# Swaps in a nanobody against an acidic loop surface of MESH1

The surface this nanobody covered on MESH1 (guanosine-3',5'-bis(diphosphate) 3'-pyrophosphohydrolase) consisted of two loops and the helices beside them. It offered several acidic side chains, exposed backbone for hydrogen bonding, and a small nonpolar ridge. All structures and binding outcomes here were computed rather than measured.

Target sequence: MGSEAAALLEAADFAAGKHKGQRRKDPEGTPFINHPIGVARILAHEAGVTDIVVLQAALLHDTVEDTDTTFSEIEERFGEEVRHVVEEVTDDKALPKMERKRLQIERAPGSSPRAKLVKLADKLYNLRDLNRCTPQG

Starting nanobody: QVQLQESGGGLVQPGGSLRLSCIASGRTFAIELIGWFRQVPGKERTFVSGISLKLERIYYVNSVKGRFTISRDRAKNTVYLQMNSLKPEDTAVYYCAAILFGEDDYYWGQGTQVTVSS

Structure prediction before any mutation:
Amino acid sequence: MGSEAAALLEAADFAAGKHKGQRRKDPEGTPFINHPIGVARILAHEAGVTDIVVLQAALLHDTVEDTDTTFSEIEERFGEEVRHVVEEVTDDKALPKMERKRLQIERAPGSSPRAKLVKLADKLYNLRDLNRCTPQG
Amino acid sequence: QVQLQESGGGLVQPGGSLRLSCIASGRTFAIELIGWFRQVPGKERTFVSGISLKLERIYYVNSVKGRFTISRDRAKNTVYLQMNSLKPEDTAVYYCAAILFGEDDYYWGQGTQVTVSS
Repeated sequence: MGSEAAALLEAADFAAGKHKGQRRKDPEGTPFINHPIGVARILAHEAGVTDIVVLQAALLHDTVEDTDTTFSEIEERFGEEVRHVVEEVTDDKALPKMERKRLQIERAPGSSPRAKLVKLADKLYNLRDLNRCTPQG
Repeated sequence: QVQLQESGGGLVQPGGSLRLSCIASGRTFAIELIGWFRQVPGKERTFVSGISLKLERIYYVNSVKGRFTISRDRAKNTVYLQMNSLKPEDTAVYYCAAILFGEDDYYWGQGTQVTVSS
């Protein structure tokens, strides 16, 4: 019998495996997995999000972008709904910078509510992480 | 490593059509994105269209949307750019380009000239 707790752990375990060996760029070299966990934590604990698709997508949101994970792999393991949200929040770093910026502008109005939640939590986490790691004299 | 060879360029009247081909060889299994750039003399190369194999996405620059169609034949390791409703401003050297997973730089073909004029 599956549960939402088990579903979260499945996504966290998958992401931890994919991000193994990756580090944040802070002075401590924090394991990268702390980022997707922190984003999901913001959604669950601060925003009151209970949607398992949003929470799993938050845990997985950098796997395709920053690892060799494919969207097909996400769909196979976590279903089409999770794949769709991860897809919406993934940028194509292989594109020239100017084209990436253009697409961000064009796609922003059409983002699903689920994707917007993940994107906002991601931005909040990153802003807080900069403040944590920035020297304050 | 990946090698890219373009073909299909030529001279065409405004409103006409051309189909460019790009055959990829070498480590094609590692290609993350493959597509087309173009260059007008005296200017830098600009993105035209691409297929992200990693993200399963197709991209077009706005000036070619609705007129150009990019497609791929996996069995032949070939990417096509069907160019319809060609305009004089589409005149350029068209380059096939690819980037491999884990790499930051594009591999380039030799280019094929497309000229749209009366």

Numbering is sequential along each chain and follows no antibody scheme. In the starting model, binder L33, F37, F47, I99 and Y106 gathered around the ridge, target A94, L95 and P96. From CDR2, binder S52, L55 and Y59 surrounded target D92, while binder K54 and R57 reached the target backbone. Each variant was made from the best design at that point, called the parent.

## K54V

The model said K54V greatly weakened the interface. In the parent, this CDR2 lysine hydrogen-bonded to the backbone of target T67, and with valine no reliable complex emerged. Valine is short and has no side-chain donor, so the likely cost was the loss of a polar link to that acidic loop.

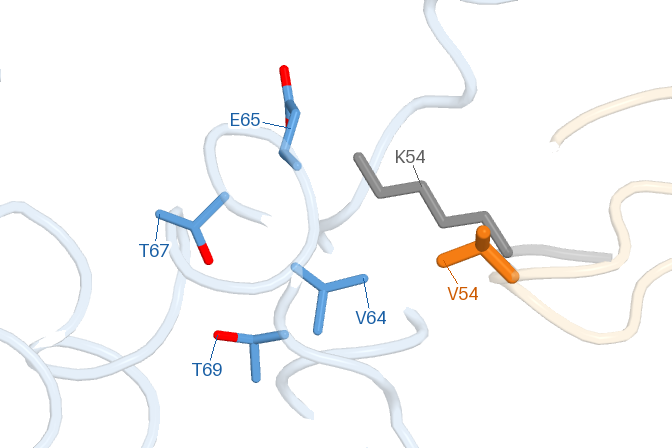
K54V laid onto the parent's pose near target V64, E65, T67 and T69, with the old side chain gray, the new one orange and target residues blue. These views use one predicted model apiece and draw its polar contacts as dashes; the description keeps to bonds found in a majority of the models.

## Y106G

When introduced into this binder, Y106G severely impaired predicted binding. The CDR3 tyrosine had hydrogen-bonded to the backbone of target A94, and the variant could not be placed with confidence. Glycine removes the whole side chain and loosens the backbone, either of which could have unsettled CDR3 against the ridge.

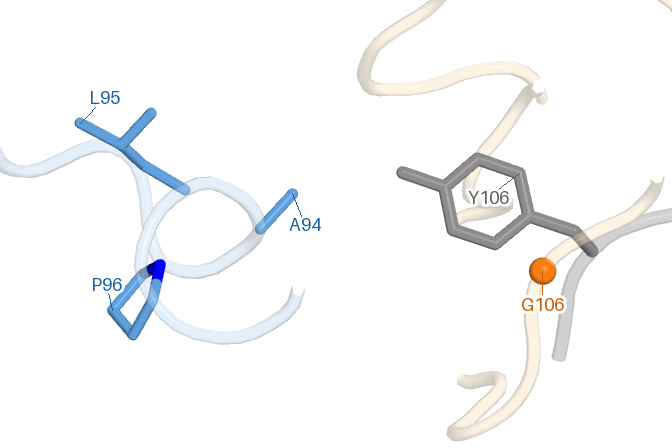
Y106G beside target A94, L95 and P96.

## S52R

The S52R variant was predicted to bind far less avidly than the parent. The small CDR2 serine had made a hydrogen bond to target D92. Arginine can pair well with aspartate, yet no convincing binding mode appeared, perhaps because it was too long for such close quarters.

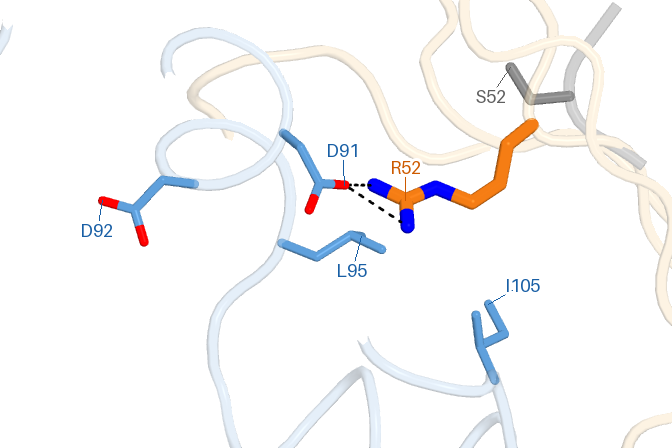
S52R with target D91, D92 and L95.

## L33A + L55Y + Y59S + F101W

This set was a large loss for predicted binding, leaving the binder's position uncertain. Binder L33 in CDR1 had rested on target A94 and L95, and binder L55 on target T90 and D92. Binder Y59 had bonded to D92 and covered target L95 and L103, while F101 in CDR3 had no consistent partner. Two side chains shrank and two grew, so both gaps and crowding were plausible, but no single swap could be blamed.

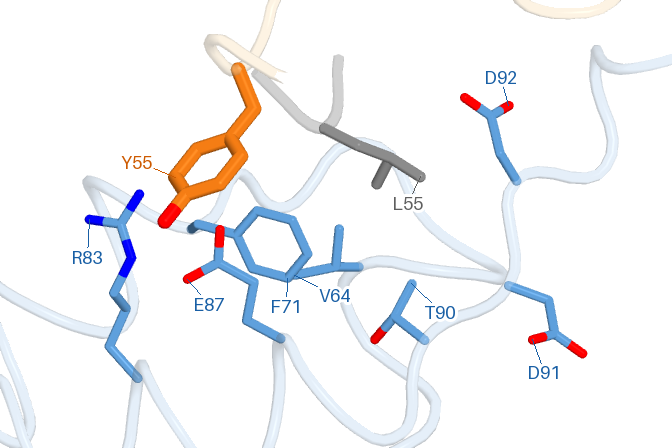
L55Y laid onto the parent's pose, near target F71, T90 and D92.

## L55N

With L55N, modelled binding deteriorated sharply against the parent. The CDR2 leucine had lain against target T90 and D92, and the variant had no dependable docking. Asparagine is similar in size but polar, which suggested that nonpolar contact mattered here even among polar neighbors.

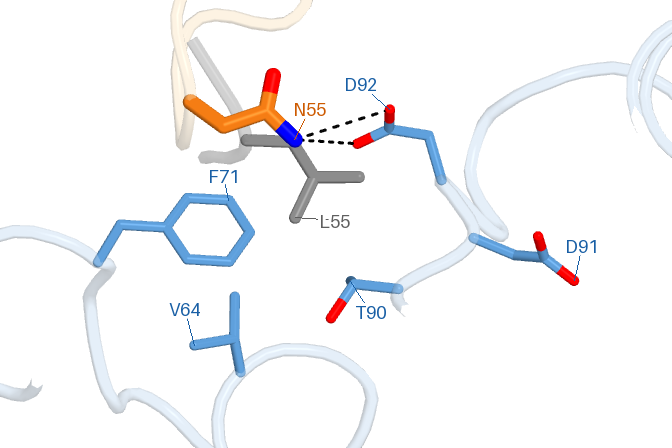
L55N among target V64, F71, T90 and D92.

## I99K

According to the model, I99K strengthened the interface, and this variant became the parent. The CDR3 residue touched target A94 both before and after, so the contacts did not explain the gain. Lysine's carbon chain can stand in for a nonpolar side chain, and its charge may have suited the acidic surface, though no salt bridge appeared.

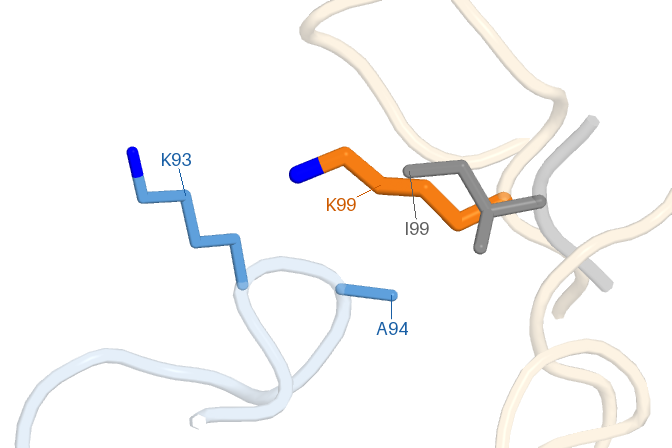
I99K next to target K93 and A94.

## R57G

Introducing R57G impaired predicted binding. The CDR2 arginine had hydrogen-bonded to the backbone of target E87 and T90, whereas glycine made no lasting contact. The swap also removed a positive charge close to target R107, but any relief apparently counted for less than the lost bonds.

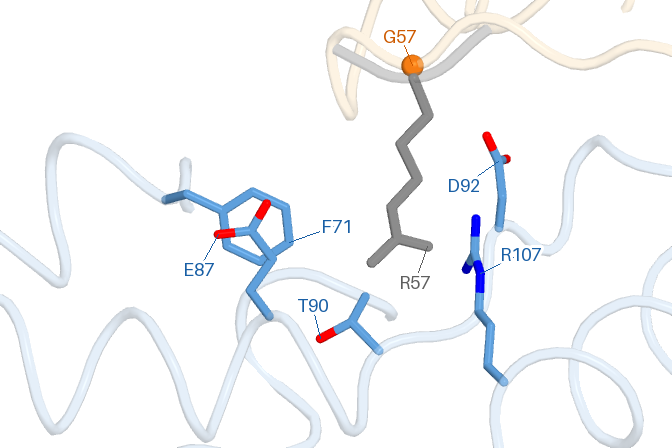
R57G with target E87, T90 and R107.

## E32L + S52K + Y59F + Y106P

This variant was expected to bind much less avidly than the parent, and it found no clear placement. Binder E32 had only grazed target A94, but binder S52 and Y59 had both bonded to target D92. Binder Y106 had bonded to the A94 backbone and leaned on target P96. The swaps removed three hydroxyl groups and put a proline into CDR3, with effects that could not be separated.

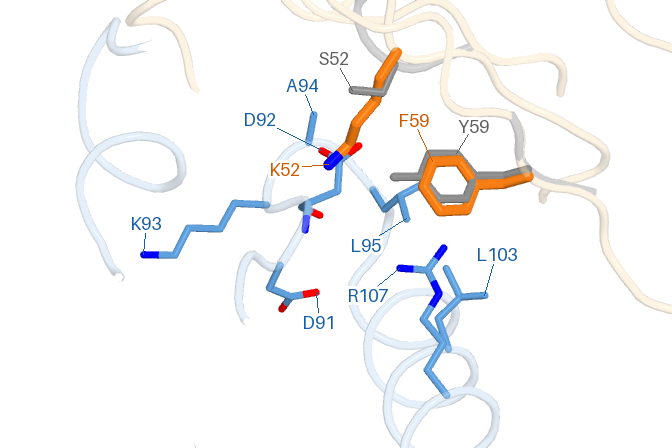
Y59F and S52K laid onto the parent's pose, around target D92, L95 and L103.

## L33V + K54F + R57T + K99W

Together these swaps were a heavy loss for computed binding, with no trustworthy complex. In the parent, binder K54 had bonded to the backbone of target V64 and T67, and binder R57 to that of target E87 and T90. Phenylalanine cannot make such bonds, and threonine probably lacked the reach. Binder L33 and K99, both against target A94, changed shape too and may have contributed.

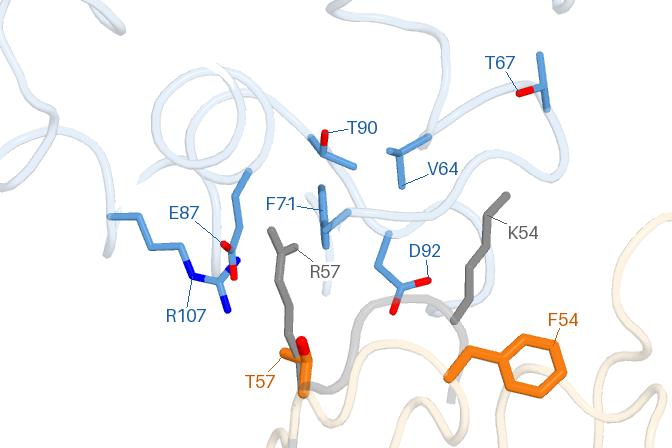
R57T and K54F laid onto the parent's pose, with target V64, T67, E87 and T90.

## L33N + K54L + L55M + R57M

With these four swaps, predicted binding fell far below the parent's, and the orientation was unresolved. Leucine and methionine kept some of the bulk of binder K54 and R57 but none of their side-chain donors. Asparagine put a polar group where binder L33 had met the ridge, and methionine replaced the leucine lying on target F71, T90 and D92. Mismatched polarity was a reasonable reading of the set as a whole.

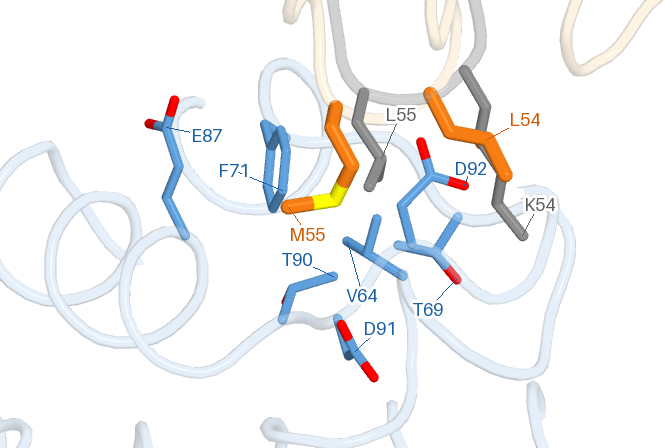
L55M and K54L laid onto the parent's pose, near target V64, F71, T90 and D92.

## S52R + L55T + K99S + Y106S

The model said this combination weakened the interface drastically, giving no credible bound arrangement. Binder S52 and L55 had flanked target D92, while binder K99 and Y106 had met the ridge. S52R had already been very costly alone in the starting design, and shortening the other three side chains probably gave up further contact.

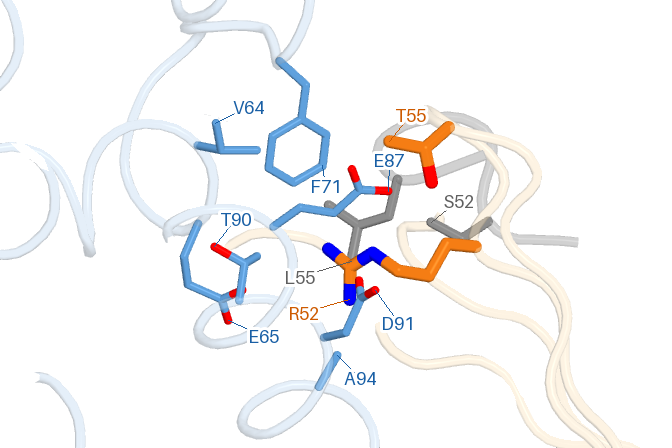
L55T and S52R with target F71, T90, D91 and A94.

## R57Y

Placed in the parent, R57Y impaired modelled binding. Tyrosine still hydrogen-bonded to target E87 and lay against it, but the link to the target T90 backbone was gone. As with glycine, moving charge away from target R107 did not compensate. Arginine's several donors seemed better suited to bridging two backbone sites than a single hydroxyl.

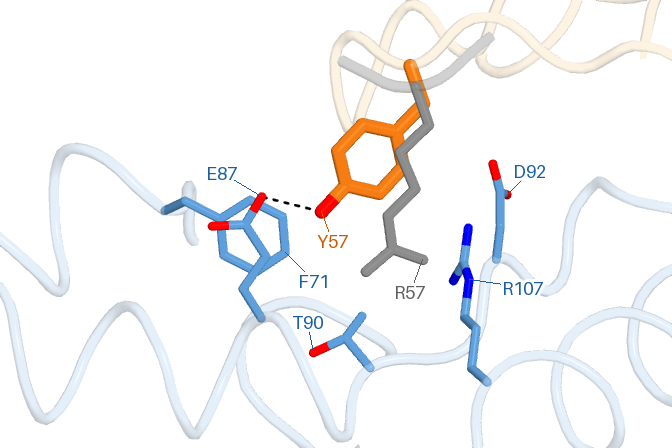
R57Y beside target E87, T90 and R107.

## Y59F

The Y59F variant was predicted to bind less avidly than the parent. The ring stayed on target L95 and L103 but, without its hydroxyl, lost the bond to target D92.

Other contacts shifted as well. Binder K54 lost its bond to the target T67 backbone and settled against target E65 and D92. Binder R57 lost its bond to the target E87 backbone, binder F47 left target L95, and binder E32 came near the like charge of D92. One hydroxyl thus appeared to help hold the wider interface in register.

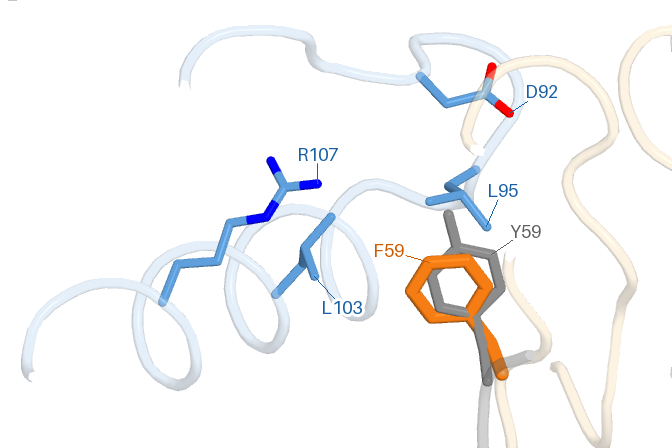
Y59F with target D92, L95 and L103.

## E32N + S52N + L53N + E56K

This set was a gain for predicted binding and became the parent, with I99K retained. Binder N52 kept the hydrogen bond to target D92 and added close contact with it. Binder N32 still only brushed target A94, N53 had no regular partner, and K56 lightly touched target S72. Elsewhere, binder K54 gained contact with target D68, and binder L55 lost target T90.

A snugger fit at D92 may have helped. So may the removal of two glutamates and the addition of a lysine opposite an acidic surface. None of these swaps was tested alone, so the credit stayed with the group.

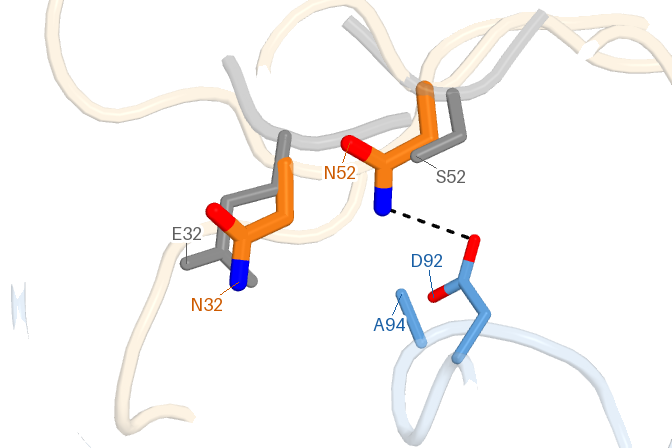
S52N and E32N near target D92 and A94.

## L33W + K54D + L55H + K99Y

Here computed binding deteriorated steeply against the new parent, and no settled complex formed. Binder K54 had been bonding to the backbone of target V64, T67 and T69 while touching target D68. Aspartate cannot donate those bonds and would probably be repelled. Histidine also replaced the leucine on target F71 and D92, and two large aromatics arrived at positions facing target A94, so the cause could not be narrowed down.

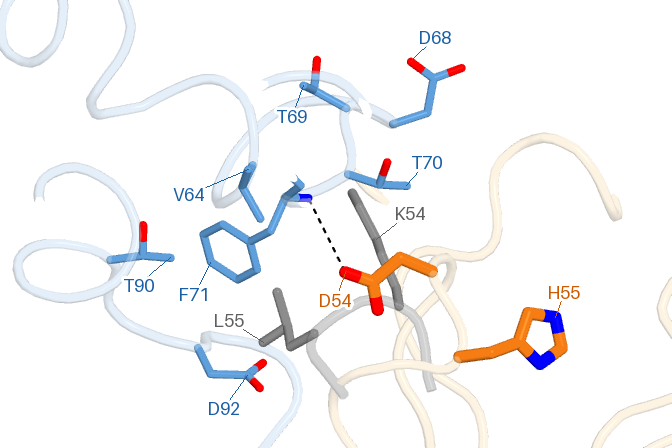
K54D and L55H with target V64, D68, T69, F71 and D92.

## E32N + S52N + L53N + E56K + I99K

The best design overall carried these five swaps. Its predicted binding was far better than that of the start, although confidence in the modelled interface was only moderate.

Final nanobody: QVQLQESGGGLVQPGGSLRLSCIASGRTFAINLIGWFRQVPGKERTFVSGINNKLKRIYYVNSVKGRFTISRDRAKNTVYLQMNSLKPEDTAVYYCAAKLFGEDDYYWGQGTQVTVSS

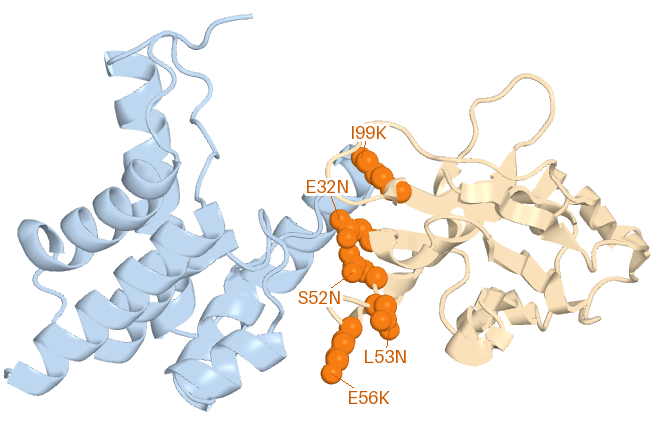
The whole final complex, with the target pale blue, the binder pale orange and side chains that differ from the start as orange spheres.

The predictions favored an interface carried largely by CDR2. Around target D92, that meant a compact hydrogen-bonding residue at binder position 52 (serine or asparagine), leucine at 55, and tyrosine with its hydroxyl at 59. Long, positively charged donors at binder 54 and 57 suited the exposed target backbone.

At the ridge, the favored design kept binder L33 and Y106, plus the untested framework residues F37 and F47, and lysine did better than isoleucine at 99. Both gains made the binder more positive while preserving its main hydrogen bonds. The predictions argued against arginine at 52, asparagine at 55, glycine at 106, and stripping the donors from 54, 57 or 59.